Designing a minibinder against a HEAT repeat domain-containing protein

The target is a HEAT repeat domain-containing protein from Candidatus Micrarchaeota, or possibly one domain of it.

Target sequence: MSSAIGLKKDKLTAELKDADKRIKLARKGDYIALLKFIDNNSVSPEDKYSSILELLKITNSRQVGFRGLEYLISCINSKYSEEERMDRMRTMLKEIISQQLNSPMVRKAALAELETIG

Starting binder: SITAEDVLESMSEEERAQVEAAAEILAKYWLAEDEEEYEEYYGVEYDEEEEDEALDVILSFRKQGKIPPMQAVAIIDLAKAEILA

Predicted complex (target, then binder):
């Protein structure tokens, strides 16, 4: 199996593993960046909320997704009256659940939270 | 306002054991990020049902109101720190 075809396969396999490694490293960096973003007092709570909501629609990272979801829930709980929370929470959770590119685990957590609200 | 340690200390010994065991499982899977890395680091087969069941435990305690929203991640992060130490 030392044909030119075999060598092309070996090179392609190495390139795919390298690309996969870069994706995994980016996911770790995304989580650290999220933590720093949440702690950045120069960013308004409104900007944090909207940015993290958009991130959760596309992130396939379980850590980023779960941490971001808990942050959004906390924001709604701290900002709104008990009566207003339910509608805003349902809207936010349904938005996350309806996505197809984000993590299935994030959608599961969002669904569980939505079911808790009733 | 309340820390992950405070939440864990407020639980019964049985509840805390369940939560810490689930958090350890989630931390292992989440630190690895994929099946190949998990199996390499821990020497055991990747089990999607194990991860899913561990998440169910955490979500159950969230549903009961025994874990505040921000504290589920913090509890898992404590388990990550234990693994990395």
């Amino acid at each position: 199996m030392s044909s030119a075809i075999g060598l092309k396969k070996d090179k392609l396999t190495a390139e795919l593993k390298d690309a996969d490694k870069r994706i995994k490293l980016a996911r770790k960096g995304d989580y650290i960046a999220l933590l720093k973003f949440i702690d950045n007092n120069s960013v308004s709570p409104e900007d944090k909320y909207s940015s993290i909501l958009e991130l959760l629609k596309i992130t396939n990272s379980r850590q980023v997704g779960f941490r971001g979801l808990e942050y959004l829930i906390s924001c709604i709980n701290s900002k709104y009256s008990e009566e207003e929370r339910m509608d805003r929470m349902r809207t936010m959770l349904k938005e996350i659940i309806s996505q197809q590119l984000n993590s299935p685990m994030v959608r599961k957590a969002a669904l569980a939270e939505l079911e808790t609200i009733g | 306002s309340i820390t992950a340690e405070d939440v864990l200390e407020s639980m019964s010994e049985e509840e805390r054991a369940q939560v810490e065991a689930a958090a350890e499982i989630l931390a292992k899977y989440w630190l690895a990020e994929d099946e190949e890395e998990y199996e390499e680091y821990y020497g055991v087969e990747y089990d999607e049902e194990e991860e899913d069941e561990a998440l169910d435990v955490i979500l159950s305690f969230r549903k009961q109101g025994k874990i505040p929203p921000m504290q589920a991640v913090a509890i898992i992060d404590l388990a990550k720190a234990e693994i990395l130490a």

All structures and effects on binding described here are computed rather than measured.

1. Q: Binder Trp30, in helix 2, lies against target Arg62, Gln63, Phe66 and Met105, and loop residue Pro69 against target Ile73. What does Trp30Leu/Pro69Arg do?
A: Predicted affinity falls sharply, and no reliable bound structure emerges. Losing the broad indole ring may matter, but the two mutations cannot be separated here. The starting design remains the baseline, which changes only when a variant outranks it.

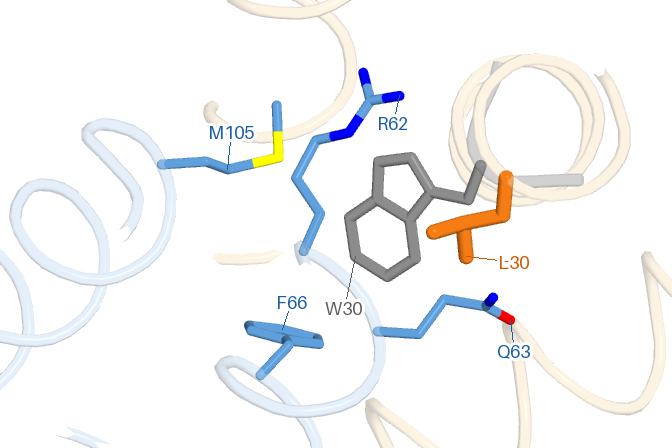
Trp30Leu is overlaid on the earlier pose near target Arg62, Gln63, Phe66 and Met105, with the old side chain gray, the new one orange and target residues blue. Dashes in these pictures mark polar contacts in a single prediction; the text counts only contacts that most of the models share.

2. Q: Binder Tyr46, in a loop, hydrogen-bonds to target Arg62, and Lys80, in helix 5, to target Gln63. How does Tyr46Glu/Lys80Tyr fare?
A: It ranks lower. Glu46 finds no lasting partner and Tyr80 only grazes Gln63, so either lost hydrogen bond could be responsible.

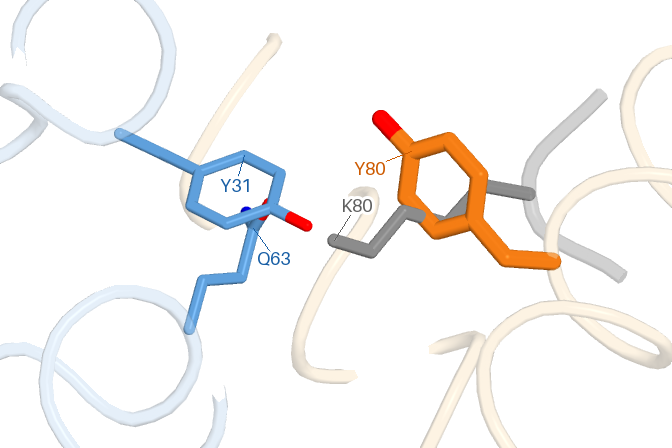
Lys80Tyr is shown with target Tyr31 and Gln63.

3. Q: Binder Met70, in a loop, touches target Arg67, Glu70 and Ser74, while Val73, in helix 5, touches target Phe66, Arg67 and Glu70. What follows from Met70Leu/Val73Ala?
A: Predicted affinity rises, and both mutations enter the baseline. Leu70 meets target Glu70, Tyr71 and Ser74. Ala73 stays against Phe66 and Arg67 and forms a backbone hydrogen bond with Glu70, perhaps because a smaller residue allows a closer approach.

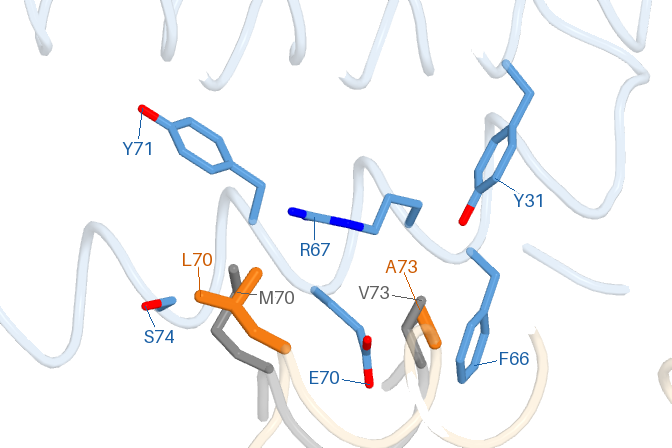
Met70Leu/Val73Ala is shown with target Tyr31, Phe66, Arg67, Glu70, Tyr71 and Ser74.

4. Q: Binder Gln71, in helix 5, only brushes target Glu70. What is the effect of Gln71Leu?
A: The variant is expected to be a weaker binder. Leucine makes the same marginal contact, which leaves the decline unexplained.

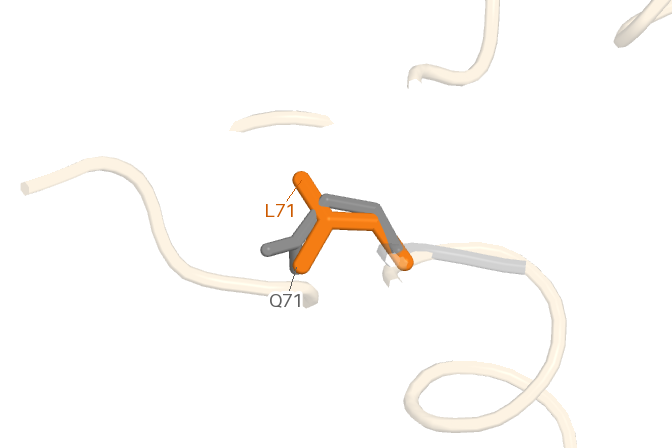
Gln71Leu is shown with no target residue close enough to draw.

5. Q: Binder Glu48, in helix 4, has no consistent target contact. How does Glu48Pro compare?
A: It ranks higher and becomes the baseline. Proline has no partner either, and binder Asp34 loses its salt bridge to target Lys24, so contacts do not explain the gain. Proline might steady the early part of the helix.

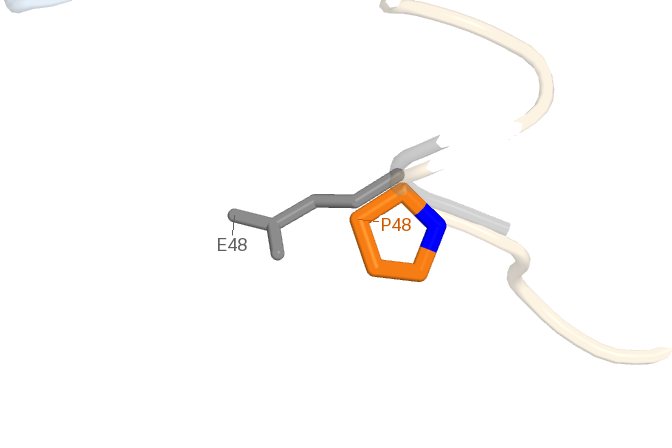
Glu48Pro is shown with no target residue in drawing range.

6. Q: Binder Ala73 touches target Phe66 and Arg67 and has a backbone hydrogen bond with target Glu70. What happens with Ala73Val?
A: Predicted affinity is far lower. Valine touches all three, but the hydrogen bond disappears, as does packing elsewhere against target Tyr71 and Tyr31. This step isolates position 73 and suggests that a branched side chain is too bulky there.

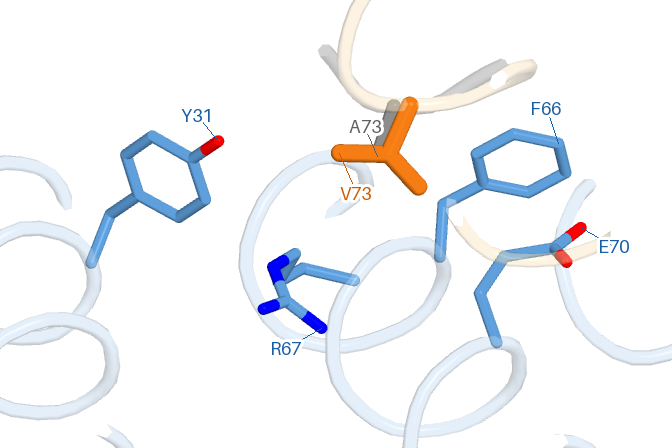
Ala73Val is shown with target Tyr31, Phe66, Arg67 and Glu70.

7. Q: Binder Leu70 rests on target Glu70, Tyr71 and Ser74, with a backbone hydrogen bond to that glutamate. What does Leu70Asn do?
A: The variant is less likely to bind, by the model. Asparagine only skims Glu70 and Ser74, and its polar amide is probably a poor substitute for leucine's nonpolar surface.

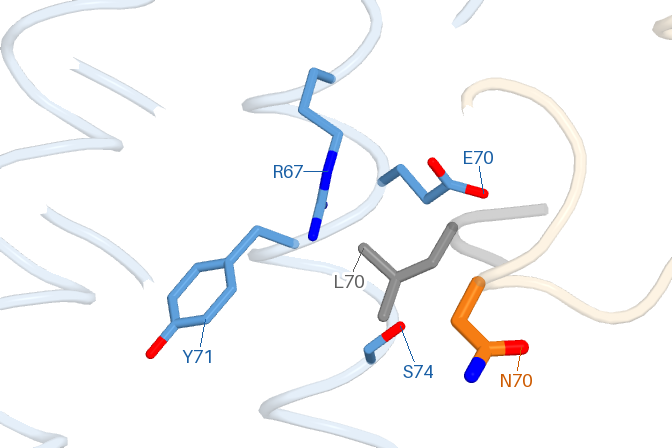
Leu70Asn is shown with target Arg67, Glu70, Tyr71 and Ser74.

8. Q: Binder Trp30 covers target Arg62, Gln63, Phe66 and Met105, and Glu51, in helix 4, forms a salt bridge with target Arg62. How does Trp30Met/Glu51Trp fare?
A: It ranks far lower, with no dependable placement on the target. An aromatic ring and a charge pair are removed together, and either loss might account for this.

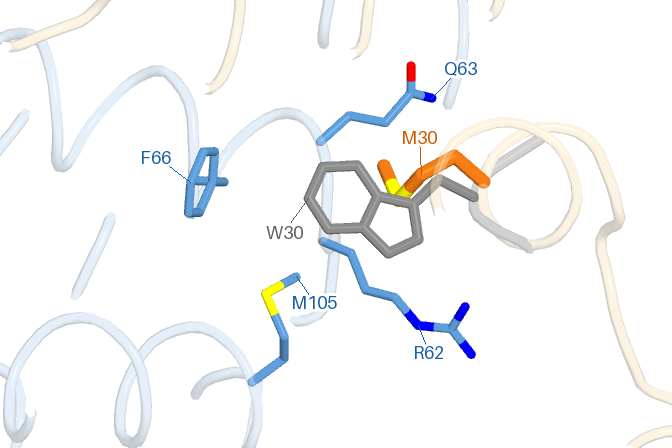
Trp30Met is overlaid on the earlier pose near target Arg62, Gln63, Phe66 and Met105.

9. Q: With binder Trp30 on that same target patch, what does Trp30Glu do alone?
A: Predicted affinity falls steeply, and the model cannot settle on a complex. A small charged group probably cannot cover target Phe66 and Met105 as the indole does. A need for the large ring would also fit steps 1 and 8.

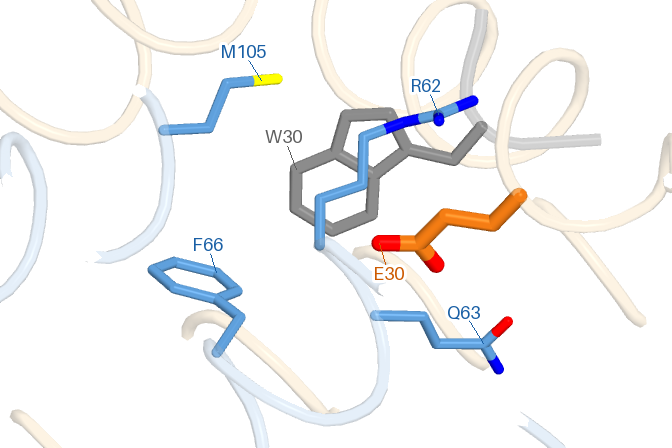
Trp30Glu is shown with target Arg62, Gln63, Phe66 and Met105.

10. Q: The binder's own Arg62, in helix 4, forms salt bridges with target Glu70 and Glu113. What comes of Arg62Phe?
A: The variant is expected to be a much weaker binder, and its position on the target is uncertain. The likely cause is that a neutral ring cannot pair with the glutamates.

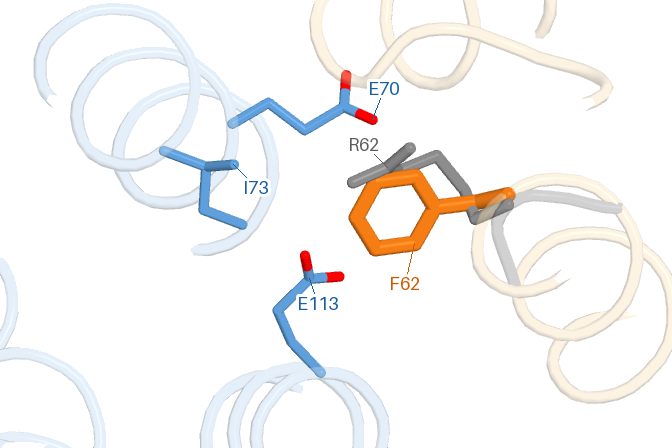
Arg62Phe is overlaid on the earlier pose near target Glu70, Ile73 and Glu113.

11. Q: Binder Arg62 bridges target Glu70 and Glu113 in the baseline. How does Arg62Val compare?
A: Predicted affinity is much lower. The binder docks differently, with Val62 against target Leu16. Since large and small nonpolar replacements both suffer, the long, positively charged side chain appears to matter.

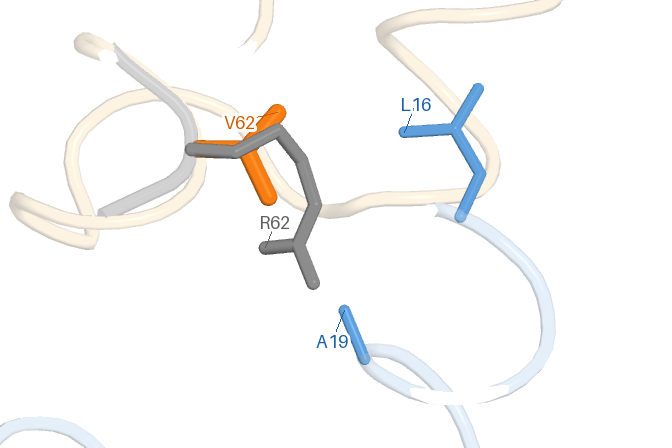
Arg62Val is shown near target Leu16 and Ala19, with the old binder overlaid on the variant's pose.

12. Q: In binder helix 4, Leu59 touches target Lys108 and Ala109, and Arg62 pairs with target Glu70 and Glu113. What does Leu59Arg/Arg62Ser do?
A: It ranks lower. In a different docking arrangement, Arg59 pairs with target Glu15 but sits near the like-charged target Lys11, while Ser62 hardly reaches target Leu16. Losing the original salt bridges may again contribute, though neither mutation is isolated.

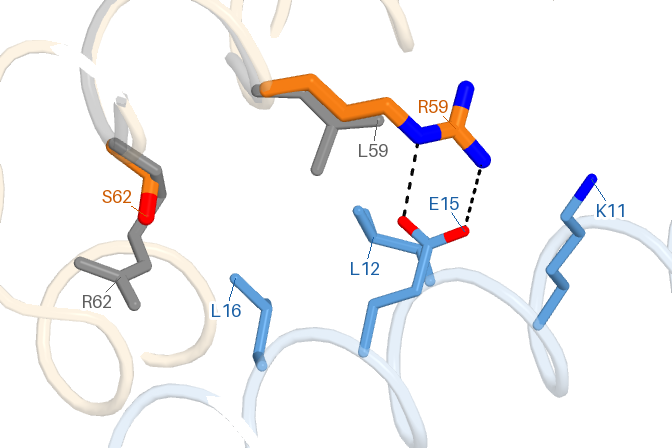
Leu59Arg/Arg62Ser is shown near target Lys11, Leu12, Glu15 and Leu16, with the old binder overlaid on the variant's pose.

13. Q: Binder Ile76, in helix 5, leans on target Phe66. What follows from Ile76Gln?
A: By the model, the variant is far less likely to bind. Gln76 makes no lasting contact, and binder Leu70 loses its hold on target Glu70. The Phe66 ring seems to need a nonpolar neighbor.

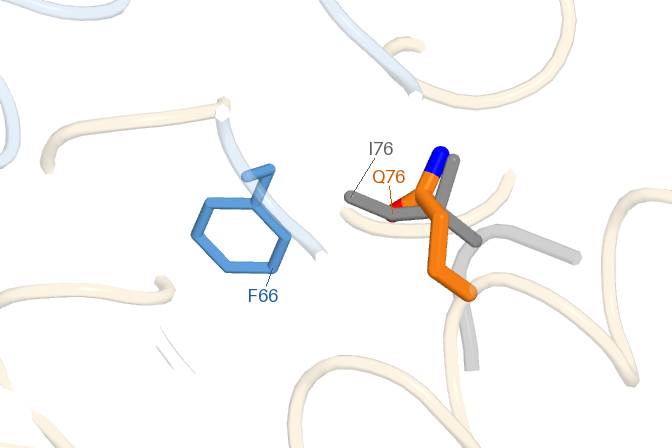
Ile76Gln is shown with target Phe66.

14. Q: Binder Glu51 pairs with target Arg62, while binder Ala73 meets target Phe66, Arg67 and Glu70. How does Glu51Ile/Ala73Pro fare?
A: Predicted affinity falls a long way, and no trustworthy complex is found. Isoleucine cannot form the salt bridge and proline may distort helix 5, but their shares are unknown.

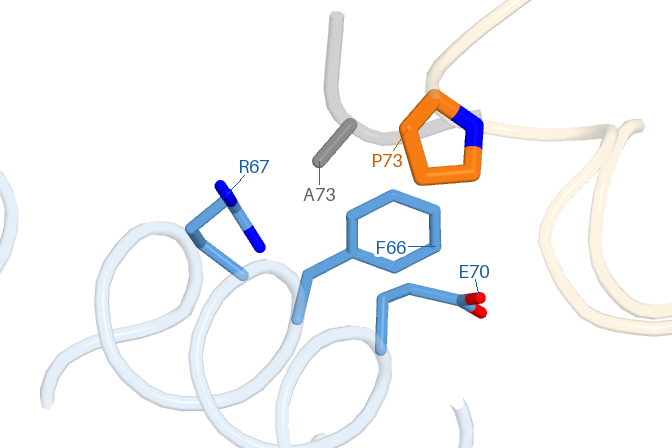
Ala73Pro is shown with target Phe66, Arg67 and Glu70.

15. Q: In the binder's loop, Pro69 touches target Ile73 and Ser74, and Leu70 touches target Glu70, Tyr71 and Ser74. What does Pro69Gln/Leu70Gly do?
A: The variant ranks lower. Gln69 keeps Ile73 and hydrogen-bonds to target Asn77, but Gly70 scarcely meets Glu70. Lost packing or a looser loop may outweigh the new bond.

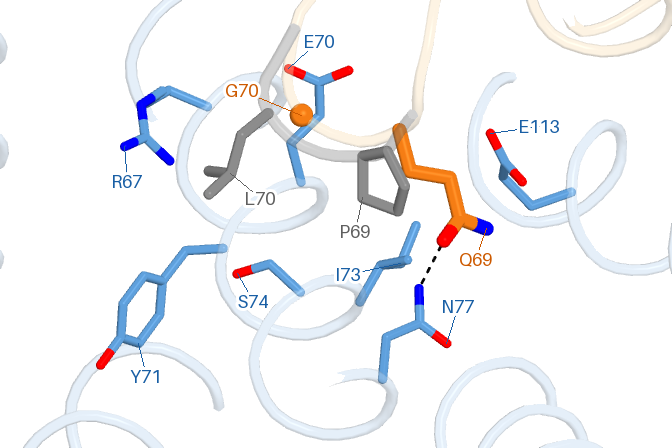
Pro69Gln/Leu70Gly is shown with target residues including Glu70, Tyr71, Ile73, Ser74 and Asn77.

16. Q: Binder Ala72, in helix 5, sits against target Phe66. What is the effect of Ala72Gln?
A: Predicted affinity is far lower. Glutamine keeps Phe66 and hydrogen-bonds to target Glu70, while binder Leu70 loses its packing and backbone bond with that glutamate. The larger side chain may displace a better interaction.

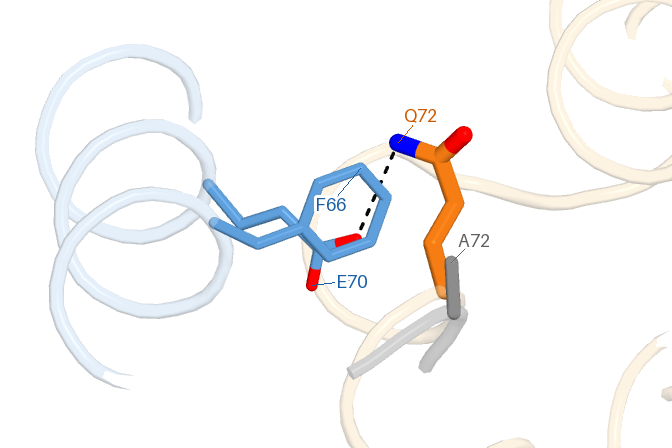
Ala72Gln is shown with target Phe66 and Glu70.

17. Q: Binder Leu55, in helix 4, contacts target Met105 and Lys108. What comes of Leu55Phe?
A: The variant is expected to be a stronger binder and becomes the baseline. Phe55 retains both contacts and also reaches target Phe66 and Ala109, probably filling this largely nonpolar patch more completely. Elsewhere, binder Asp34 gains a salt bridge to target Arg27.

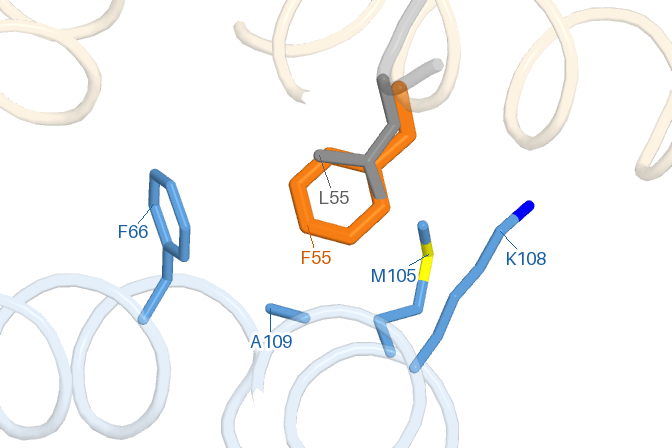
Leu55Phe is shown with target Phe66, Met105, Lys108 and Ala109.

18. Q: Binder Asp77, in helix 5, touches and hydrogen-bonds to target Tyr31. How does Asp77Phe compare?
A: It ranks much lower. Phe77 touches Tyr31 without the hydrogen bond, and the binder shifts, losing contacts at target Arg27, Arg62 and Phe66. The polar link may help set the binder's orientation.

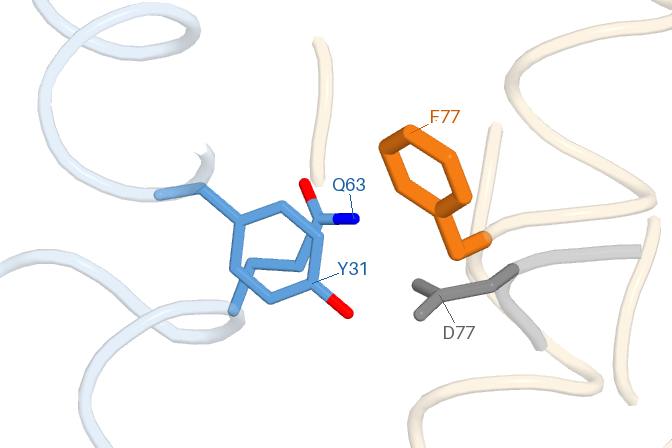
Asp77Phe is shown with target Tyr31 and Gln63.

19. Q: Binder Asp77 has that hydrogen bond to target Tyr31 in the baseline. What does Asp77Leu do?
A: Predicted affinity falls heavily, with no convincing bound arrangement. Neither leucine's nor phenylalanine's side chain can replace aspartate as a hydrogen-bond acceptor, which plausibly explains both outcomes.

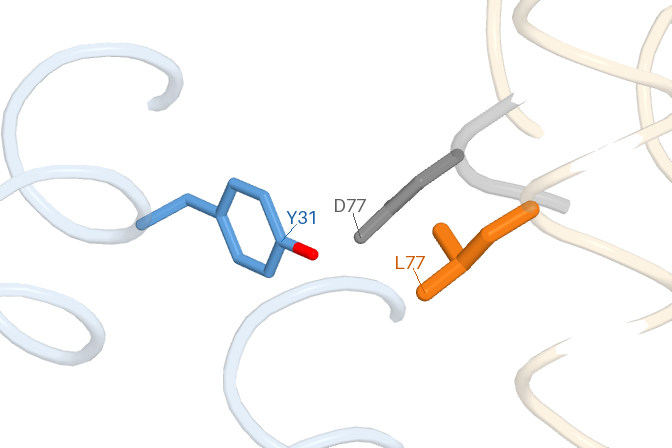
Asp77Leu is shown with target Tyr31.

The best design comes from step 17 and carries Glu48Pro/Leu55Phe/Met70Leu/Val73Ala. It ranks far higher than the start, and its interface is predicted with confidence.

Final binder: SITAEDVLESMSEEERAQVEAAAEILAKYWLAEDEEEYEEYYGVEYDPEEEDEAFDVILSFRKQGKIPPLQAAAIIDLAKAEILA

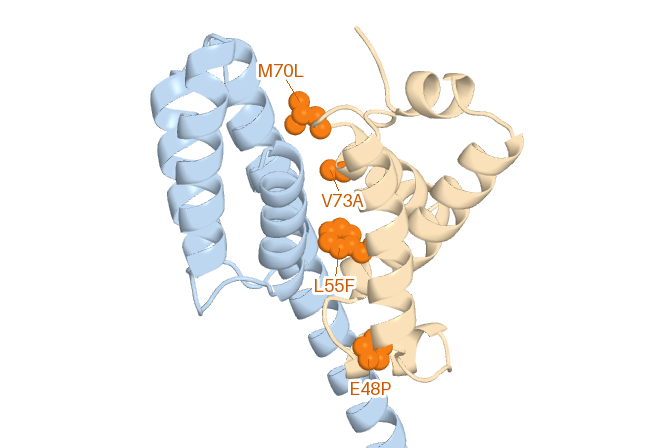
The final complex is shown with the target pale blue, the binder pale orange and side chains that differ from the start as orange spheres.

The predictions favor a binder that surrounds target Phe66 and Met105 with nonpolar side chains of the appropriate size: aromatic rings at binder positions 30 and 55, isoleucine at 76, and small alanines at 72 and 73. Nearby, they favor leucine at 70 against target Tyr71. Proline at 48 helps without a steady target contact.

Around this core, the predictions favor keeping binder Arg62 for target Glu70 and Glu113, and binder Asp77 for target Tyr31. Binder Tyr46, Glu51 and Lys80 supply polar links to target Arg62 and Gln63, though they are changed only in paired mutations. By the model, the things to avoid are replacing Trp30, making binder positions 62 or 77 nonpolar, putting polar amides at 70 or 76, and adding bulk at 72 or 73, even when it brings new hydrogen bonds.